# Mutating a nanobody against a Poribacteria protein

The target is a carboxymuconolactone decarboxylase-like domain-containing protein from a Poribacteria bacterium, and the binder is a 124-residue nanobody. Every structure and outcome here is a computer prediction, with nothing measured at the bench.

Target: MTLPKQIEDKIFEIRCMILQRGALDEKTKVLLAIATSVSCYCAHCHGEFKHMARMMGLTPEQIEEAEAIGLRMRERCQNDFWLYRMNDQGGVV

Starting design: QVQLVESGGGLVQAGGSLRLSCAASGRTSSIKMMGWFRQAPGKEREFVAAIVWSGGYTYYADSVKGRFTISRDNAKNTVYLQMNSLKPEDTAVYYCAAYASDYDGSGYWTELYWGQGTQVTVSS

In silico complex, binder last:
Amino acid sequence: MTLPKQIEDKIFEIRCMILQRGALDEKTKVLLAIATSVSCYCAHCHGEFKHMARMMGLTPEQIEEAEAIGLRMRERCQNDFWLYRMNDQGGVV
Amino acid sequence: QVQLVESGGGLVQAGGSLRLSCAASGRTSSIKMMGWFRQAPGKEREFVAAIVWSGGYTYYADSVKGRFTISRDNAKNTVYLQMNSLKPEDTAVYYCAAYASDYDGSGYWTELYWGQGTQVTVSS
């Protein structure tokens, strides 16, 4: 096994550790991971968490709702970025 | 490419036990997770259990927690599902599934891989 493969395996293990049940259950955590991955433009994270979600038993409909939430947040952030950057470096109230 | 072959299904009385096996072949070094799904006649396929290949974290459907145990043998590229205290409602075709990452120049992960299934029938 090559060093890059070993690193990728460890990164994946860390992601799985984060998704373990705690105050939030595993399915909730992976849906949050999907939505945040979409909202911050991480295509690799989005793809990986989507496949993990399917392997954990989430339905396509649940995944699509999380994606829609992230997409809406991303669109809002882009809108606010344009408004605030165009108007003033100090921002908008 | 990953190929998955299930075995170990059969007929068992309620309260009994079965152990399913799923052997992976092909590009097995790319496997990140393996697991089991099941489909009863007229129902949607549902999640049963999954295991992370490197680290051994496990996930279970609520309906099987405490009765089923997923495990792996990395040397044999095989995942097992030990099913205890079986109930008639566990009757289904059980499918092995795998998530594997393939770097083939596309930049994205492939779809999930599936076995052909093994029938489990629990009689009352």
């Amino acid at each position: 096994m090559t060093l890059p493969k070993q690193i990728e395996d460890k990164i994946f293990e860390i992601r799985c550790m984060i998704l373990q049940r705690g105050a939030l259950d595993e399915k909730t955590k992976v849906l949050l991971a999907i939505a945040t991955s979409v909202s911050c433009y991480c295509a690799h994270c989005h793809g990986e968490f989507k496949h993990m979600a399917r392997m954990m038993g989430l339905t396509p409909e649940q995944i699509e709702e999380a994606e829609a939430i992230g997409l809406r947040m991303r669109e809002r952030c882009q809108n606010d970025f344009w408004l605030y950057r165009m108007n003033d470096q100090g921002g908008v109230v | 490419q990953v190929q998955l072959v299930e075995s170990g299904g059969g007929l068992v009385q309620a309260g009994g036990s079965l152990r399913l096996s799923c052997a992976a072949s092909g590009r097995t070094s790319s496997i990140k997770m393996m697991g089991w799904f099941r489909q009863a006649p007229g129902k949607e396929r549902e999640f049963v259990a999954a295991i992370v290949w490197s680290g051994g974290y496990t996930y279970y459907a609520d309906s099987v927690k405490g009765r089923f145990t997923i495990s792996r043998d990395n040397a044999k590229n095989t995942v097992y599902l030990q099913m205890n205290s079986l109930k008639p409602e566990d009757t289904a075709v059980y499918y092995c599934a795998a998530y594997a990452s393939d770097y083939d120049g596309s930049g994205y992960w492939t779809e999930l891989y599936w076995g052909q299934g093994t029938q489990v029938t629990v009689s009352s």

Numbering runs sequentially along each chain, without an antibody scheme. The nanobody lies across a mostly helical surface. Its M33, F37, F47, A97, Y99 and L112 gather around target M55. CDR2 covers the target's E13, C16, M17 and Q20, while K32 in CDR1 forms salt bridges with target E8 and E48. Each mutant is built on the working design, the best so far, and compared with it.

1. G35I+Y108W. Binder G35 grazes target M55, and Y108 has no lasting contact. The pair leaves the nanobody a far weaker predicted binder, and the model cannot place it reliably. Isoleucine may crowd the space beside M55, though the tryptophan could also be responsible.

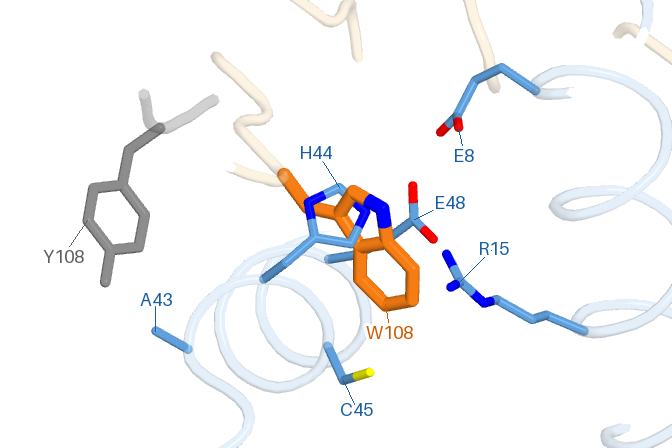
Y108W overlaid on the earlier pose near target H44 and E48, with the old side chain gray, the new one orange and target residues blue. These views use one predicted model apiece and draw its polar contacts as dashes; the text counts only contacts that most of the models share.

2. M33F+Y57F+Y99G. Binder M33 touches target F12, M52 and M55, Y57 covers target C16, M17 and Q20, and Y99 meets target F12, E48, H51 and M55. The predicted interaction suffers badly, with no dependable pose. Glycine removes a whole ring as phenylalanine stiffens a flexible contact nearby, and either could upset the packing.

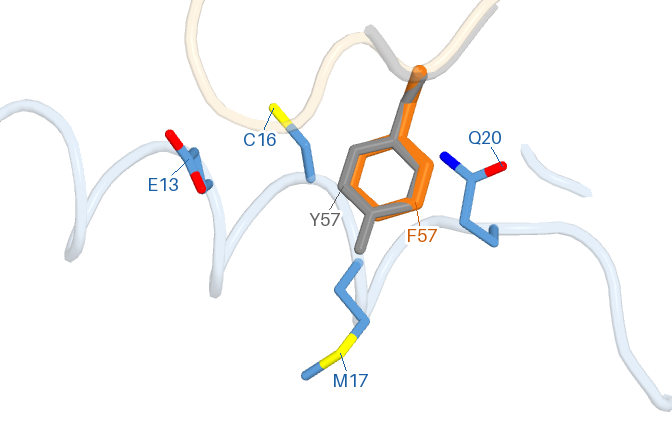
Y57F overlaid on the earlier pose, with target C16, M17 and Q20.

3. S29K+L112P. The backbone of binder S29 hydrogen-bonds to target K5, and L112 rests against target H51, R54 and M55. If tested, this mutant should come out about level with the working design. K29 only brushes K5 and P112 keeps just M55, while binder Y99 gains a hydrogen bond to target E48 and W109 reaches target K50. Gains may offset losses, and neither mutation is kept.

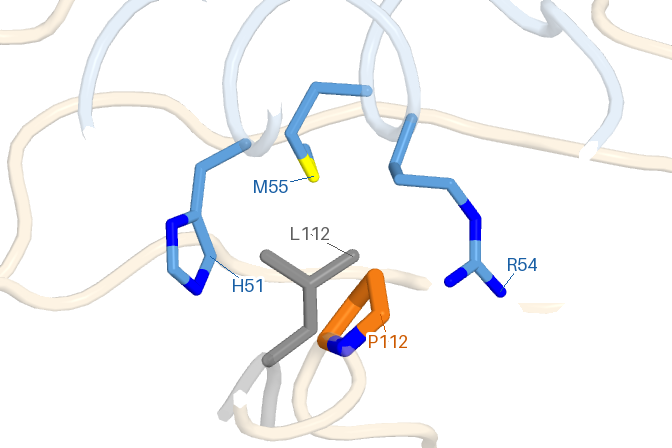
L112P beside target H51, R54 and M55.

4. G55P+Y99T. Binder G55 skims target E13, and Y99 lies against target F12, E48, H51 and M55. Were the binder to take on both, the expected result would be little change in binding. P55 loses touch with the target and T99 retains H51 and M55, while the backbone of binder Y108 bonds to target H44. The ring at 99 seems dispensable here, but the working design stands.

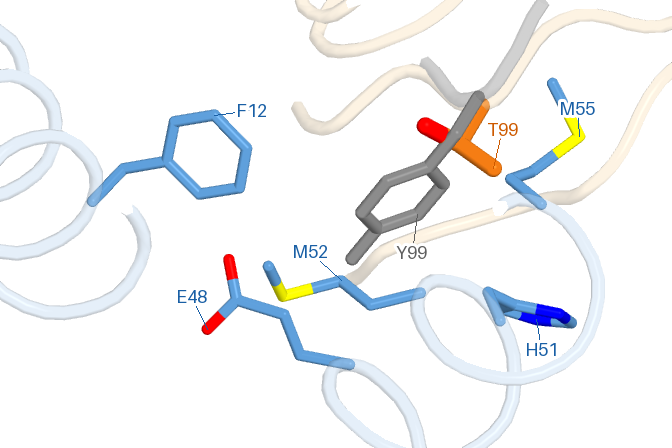
Y99T with target F12, E48, H51 and M55.

5. S54N+T58Q+L112Y. Binder S54 hydrogen-bonds to target E13, T58 grazes target Q20, and L112 meets target H51, R54 and M55. These mutations leave a weaker predicted binder whose placement is uncertain. All three add bulk, and asparagine may not reproduce serine's short hydrogen bond, but their effects cannot be separated.

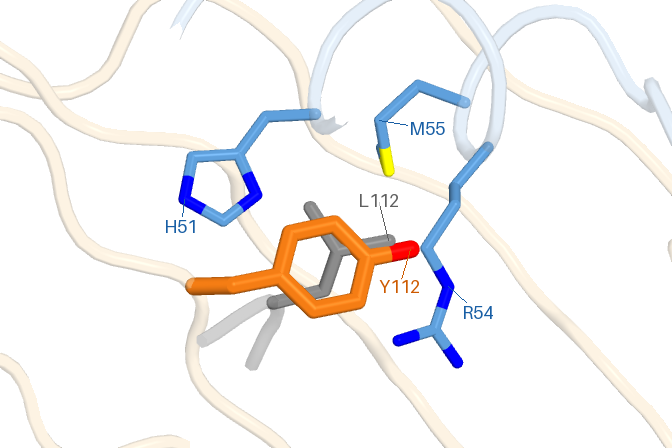
L112Y next to target H51, R54 and M55.

6. S29K+V52L+Y99F. Binder S29 bonds to target K5 through its backbone, V52 touches target F12 and C16, and Y99 spans target F12, E48, H51 and M55. The modelled interaction is essentially unaffected. K29 and L52 keep the old partners, and F99 trades M55 for target M52. Binder S101 gains a hydrogen bond to E48, while Y57 slips off target C16 and M17. This looks like an even exchange, and it is not carried forward.

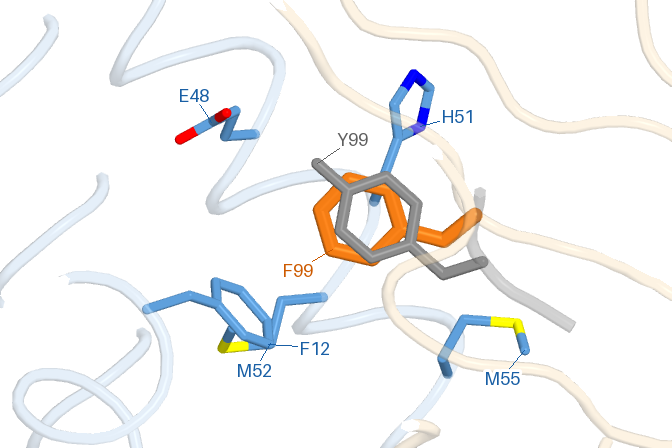
Y99F among target F12, E48, H51, M52 and M55.

7. S54P+Y59S. Binder S54 bonds to target E13. Y59 hydrogen-bonds to target Q20 and the C16 backbone, and leans on target E26 and M56. In a test, this mutant should fall behind the working design. No trustworthy pose emerges, plausibly because proline cannot donate the bond to E13 and serine cannot span the tyrosine's site.

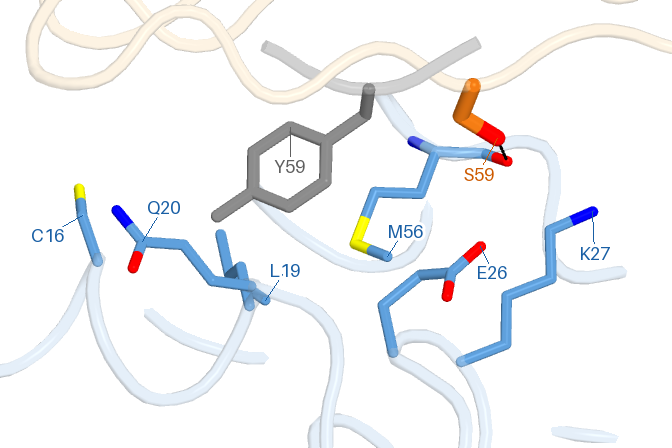
Y59S with target C16, Q20, E26 and M56.

8. S30I+Y59G. Binder S30 only brushes target K5, whereas Y59 engages target C16, Q20, E26 and M56. Adopting the pair would bring a predicted loss of binding, and the pose is again uncertain. Removal of the ring at 59 is the likelier cause, since it is the change shared with the previous mutant.

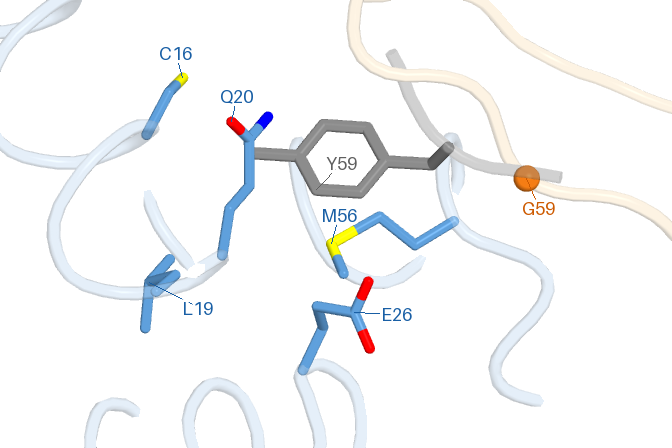
Y59G with target C16, L19, Q20, E26 and M56.

9. Y103F+T110R. Both sit in CDR3, where Y103 has no regular partner and T110 grazes target H51. The mutations leave the nanobody a stronger predicted binder, and this becomes the working design. F103 lightly touches target K5 and E8. The backbones of binder R110 and Y108 hydrogen-bond to H51, and Y99 bonds to target E48, although F37 loses target M55. A better-seated CDR3 may explain the gain, which neither mutation can claim alone.

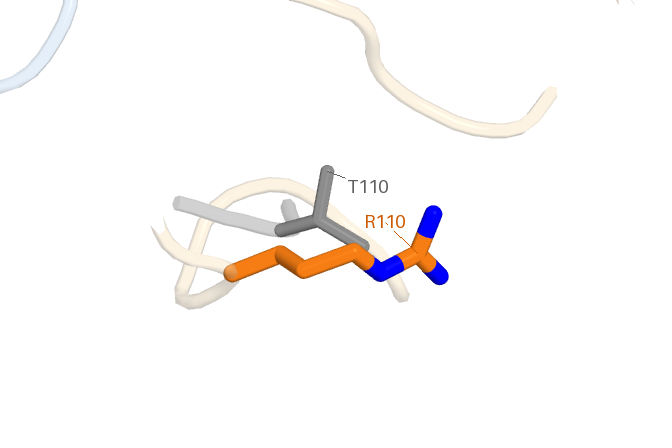
T110R, with no target residue near enough to be drawn.

10. A50L+Y99F. Binder A50 skims target M55, while Y99 touches target F12, H51 and M55 and now bonds to E48. The computed interaction suffers severely, and the model finds no settled pose. Since F99 was tolerated in mutant 6, crowding by leucine is the first suspect, though the tyrosine hydroxyl may matter more now that it has a partner.

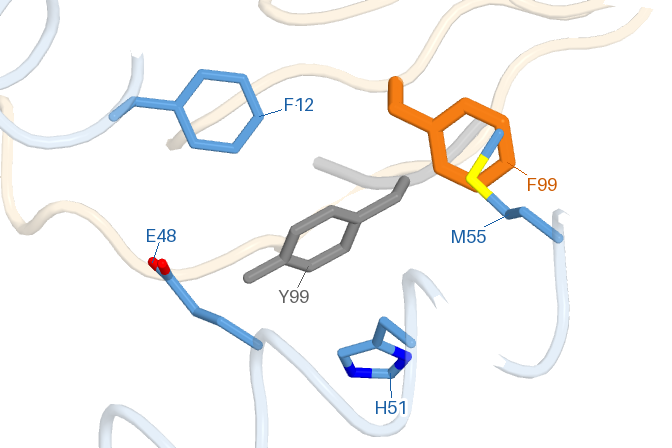
Y99F facing target F12, E48, H51 and M55.

11. V52T+S54D+Y59V. In CDR2, V52 touches target F12 and C16, S54 bonds to target E13, and Y59 meets target Q20, E26 and M56. If tested, this mutant should finish far behind the working design. It has no reliable pose. Aspartate would put a negative charge beside E13, threonine adds polarity at a greasy spot, and valine lacks the ring's reach, so all three may contribute.

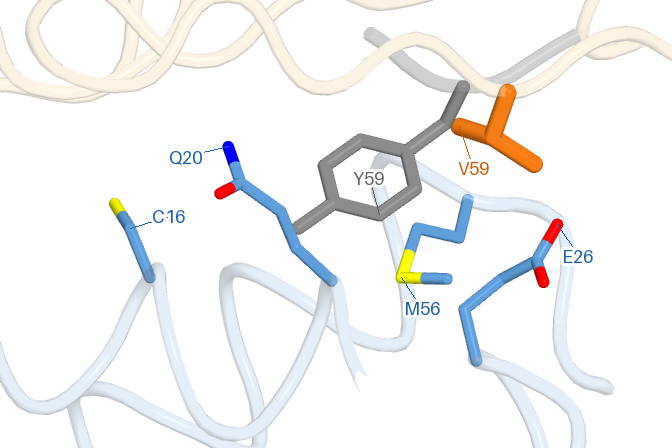
Y59V near target C16, Q20, E26 and M56.

12. A97E+D102N. Binder A97 sits against target M55, and D102 makes no consistent contact. Were the binder to take these on, the predicted result would be a large loss of binding. The model offers no credible placement. Glutamate probably does the damage by pushing a bigger, charged side chain into the hydrophobic cluster around M55.

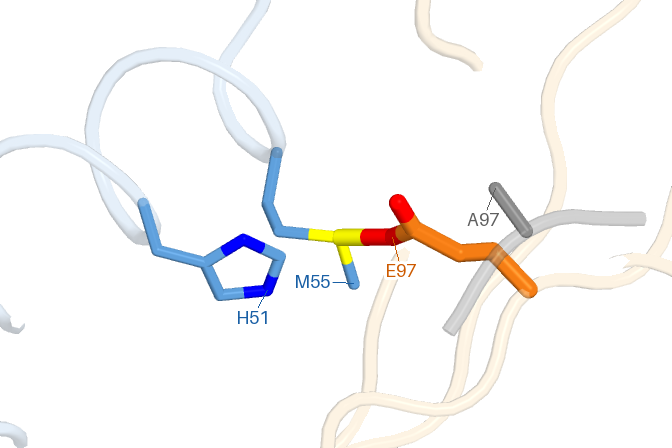
A97E beside target H51 and M55.

13. K32R+Y59W. Binder K32 forms salt bridges with target E8 and E48 and touches F12, while Y59 bonds to target Q20 and lies on E26 and M56. The pair yields a stronger predicted binder and becomes the working design. R32 pairs with target D9 and keeps F12, despite nearing the positive K5. W59 gives up the Q20 bond but covers C16, E26 and M56, and binder R110 gains hydrogen bonds to target H44. Broader ring contact and rearranged polar contacts may both help.

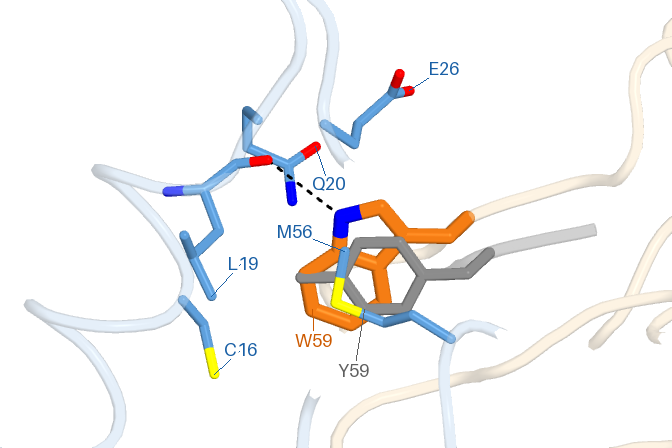
Y59W against target C16, Q20, E26 and M56.

14. G35T+R110Q. Binder G35 grazes target M55. R110 bonds to target H44, touches G47 and H51, and forms a salt bridge with E48. The predicted interaction is much the same, so the working design stays. T35 rests on M55 and hydrogen-bonds to its backbone, while Q110 keeps H44 and G47 but loses E48 and H51. A gain at 35 may cancel a loss at 110, or both may matter little.

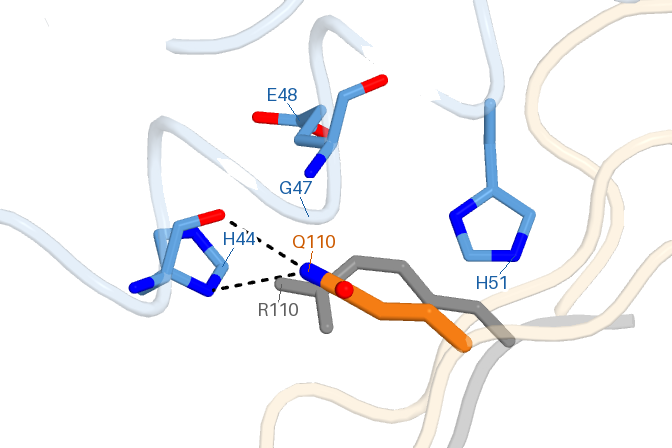
R110Q with target H44, G47, E48 and H51.

15. Y57V+Y99N+Y108R. Binder Y57 covers target C16, M17 and Q20, Y99 meets target F12, E48, H51 and M55, and Y108 now touches target H44. A test should put this mutant far behind the working design. Its pose is unresolved. Losing three rings likely strips away too much packing, though the tolerated threonine in mutant 4 cautions against blaming 99 alone.

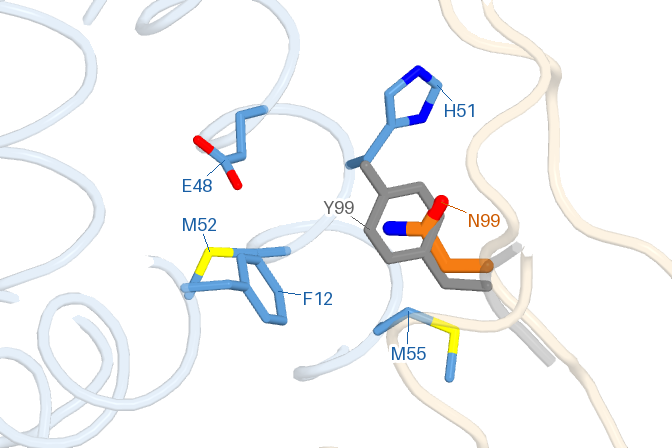
Y99N near target F12, E48, H51 and M55.

16. G35S+W59N+A97V. Binder G35 and A97 flank target M55, and W59 covers target C16, E26 and M56. Taking on all three would mean a steep predicted loss of binding, with no convincing pose. Serine is an unlikely culprit, since the larger threonine fits at 35. The missing ring at 59 and extra bulk at 97 are more plausible.

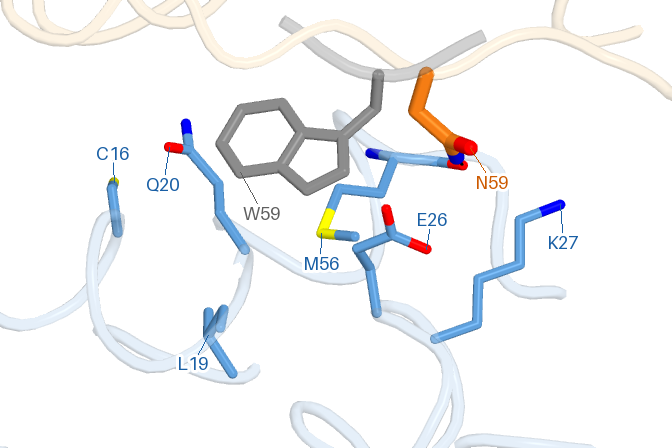
W59N with target C16, L19, E26 and M56.

17. G35T+V52A+W109Y. Binder G35 brushes target M55, V52 touches target F12 and C16, and W109 has by now no persistent contact. The mutations leave a stronger predicted binder, which becomes the working design. T35 again touches M55 and bonds to its backbone, A52 only skims its old partners, and Y109 stays free. Binder S101 gains a bond to target E48, while M33 loses F12 and W59 loses target M56. Threonine's bond, this time with R110 retained, is an appealing explanation, but no mutant isolates it.

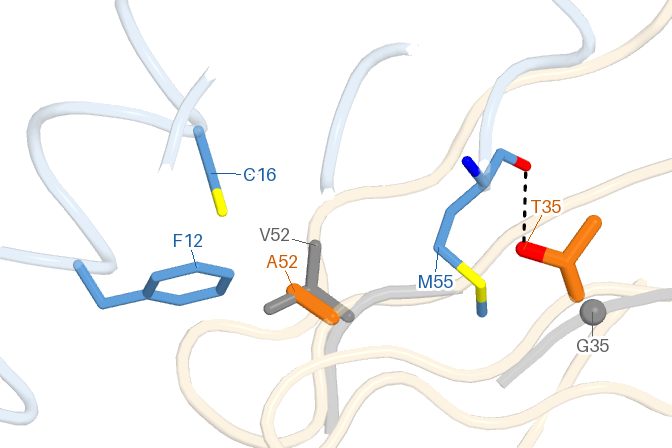
V52A and G35T with target F12, C16 and M55.

18. Y57V+A97F+R110K. Binder Y57 lies over target C16, M17 and Q20, A97 touches target M55, and R110 engages target H44, G47, E48 and H51. The modelled interaction suffers greatly, and no firm pose is found. Phenylalanine probably overfills the alanine's space, and valine covers less than tyrosine. Lysine keeps the charge at 110, but its own effect is hidden by the others.

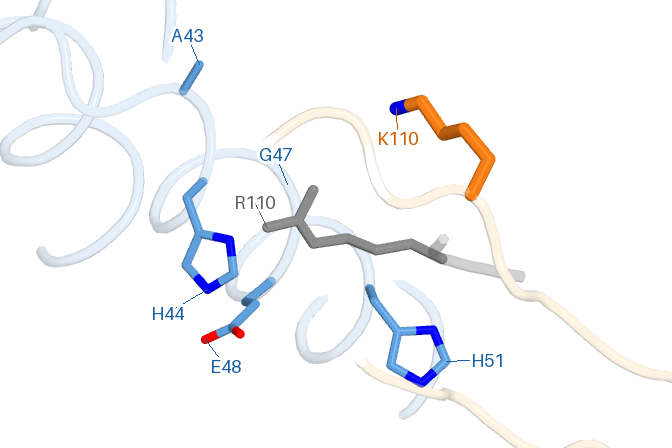
R110K near target H44, G47, E48 and H51.

19. S54F+Y57P. Binder S54 hydrogen-bonds to target E13, and Y57 spans target C16, M17 and Q20. If tested, the pair should come out behind the working design. F54 touches E13 without bonding to it, and P57 reaches only C16. Binder W59 regains target M56, apparently too little to make up for the lost hydrogen bond and ring.

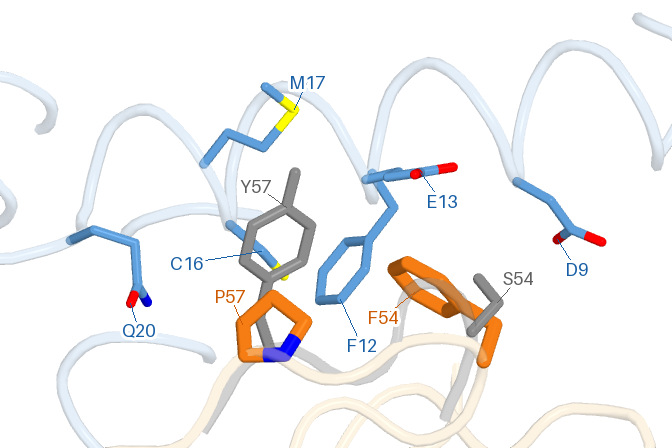
S54F and Y57P with target E13, C16, M17 and Q20.

The best design overall is mutant 17, which carries K32R+G35T+V52A+Y59W+Y103F+W109Y+T110R. It is predicted to bind far better than the starting design, and the model is confident of its interface.

Final design: QVQLVESGGGLVQAGGSLRLSCAASGRTSSIRMMTWFRQAPGKEREFVAAIAWSGGYTWYADSVKGRFTISRDNAKNTVYLQMNSLKPEDTAVYYCAAYASDFDGSGYYRELYWGQGTQVTVSS

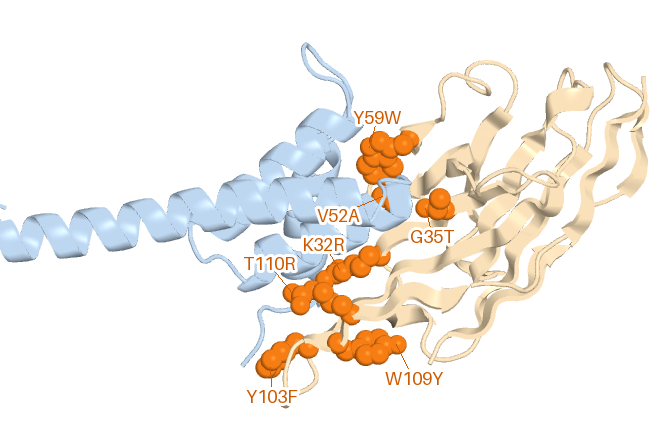
The final complex, with the target pale blue, the binder pale orange and side chains that differ from the start as orange spheres.

So what does this target want? The predictions favor a snug, mostly hydrophobic pocket for target M55, built from binder M33, F37, F47, A97, Y99 and L112, with T35 bonding to the methionine's backbone. Along target C16 to Q20 and E26, they favor aromatic side chains: tyrosine at binder 57 and tryptophan or tyrosine at 59. A small hydrogen-bond donor, binder S54, suits target E13. Arginine at binder 32 suits target E8 and D9, and arginine at 110 links target H44 and E48, although glutamine there holds level alongside T35. Binder Y99 and S101 add hydrogen bonds to E48, and there is some latitude at 29, 52, 99 and 112.

The predictions argue against bulk or charge at binder 97, a large side chain at 50 or isoleucine at 35, shrinking 57 or 59, and replacing S54, especially with an acid. Every mutant changes several residues at once, so these preferences are inferences from combinations.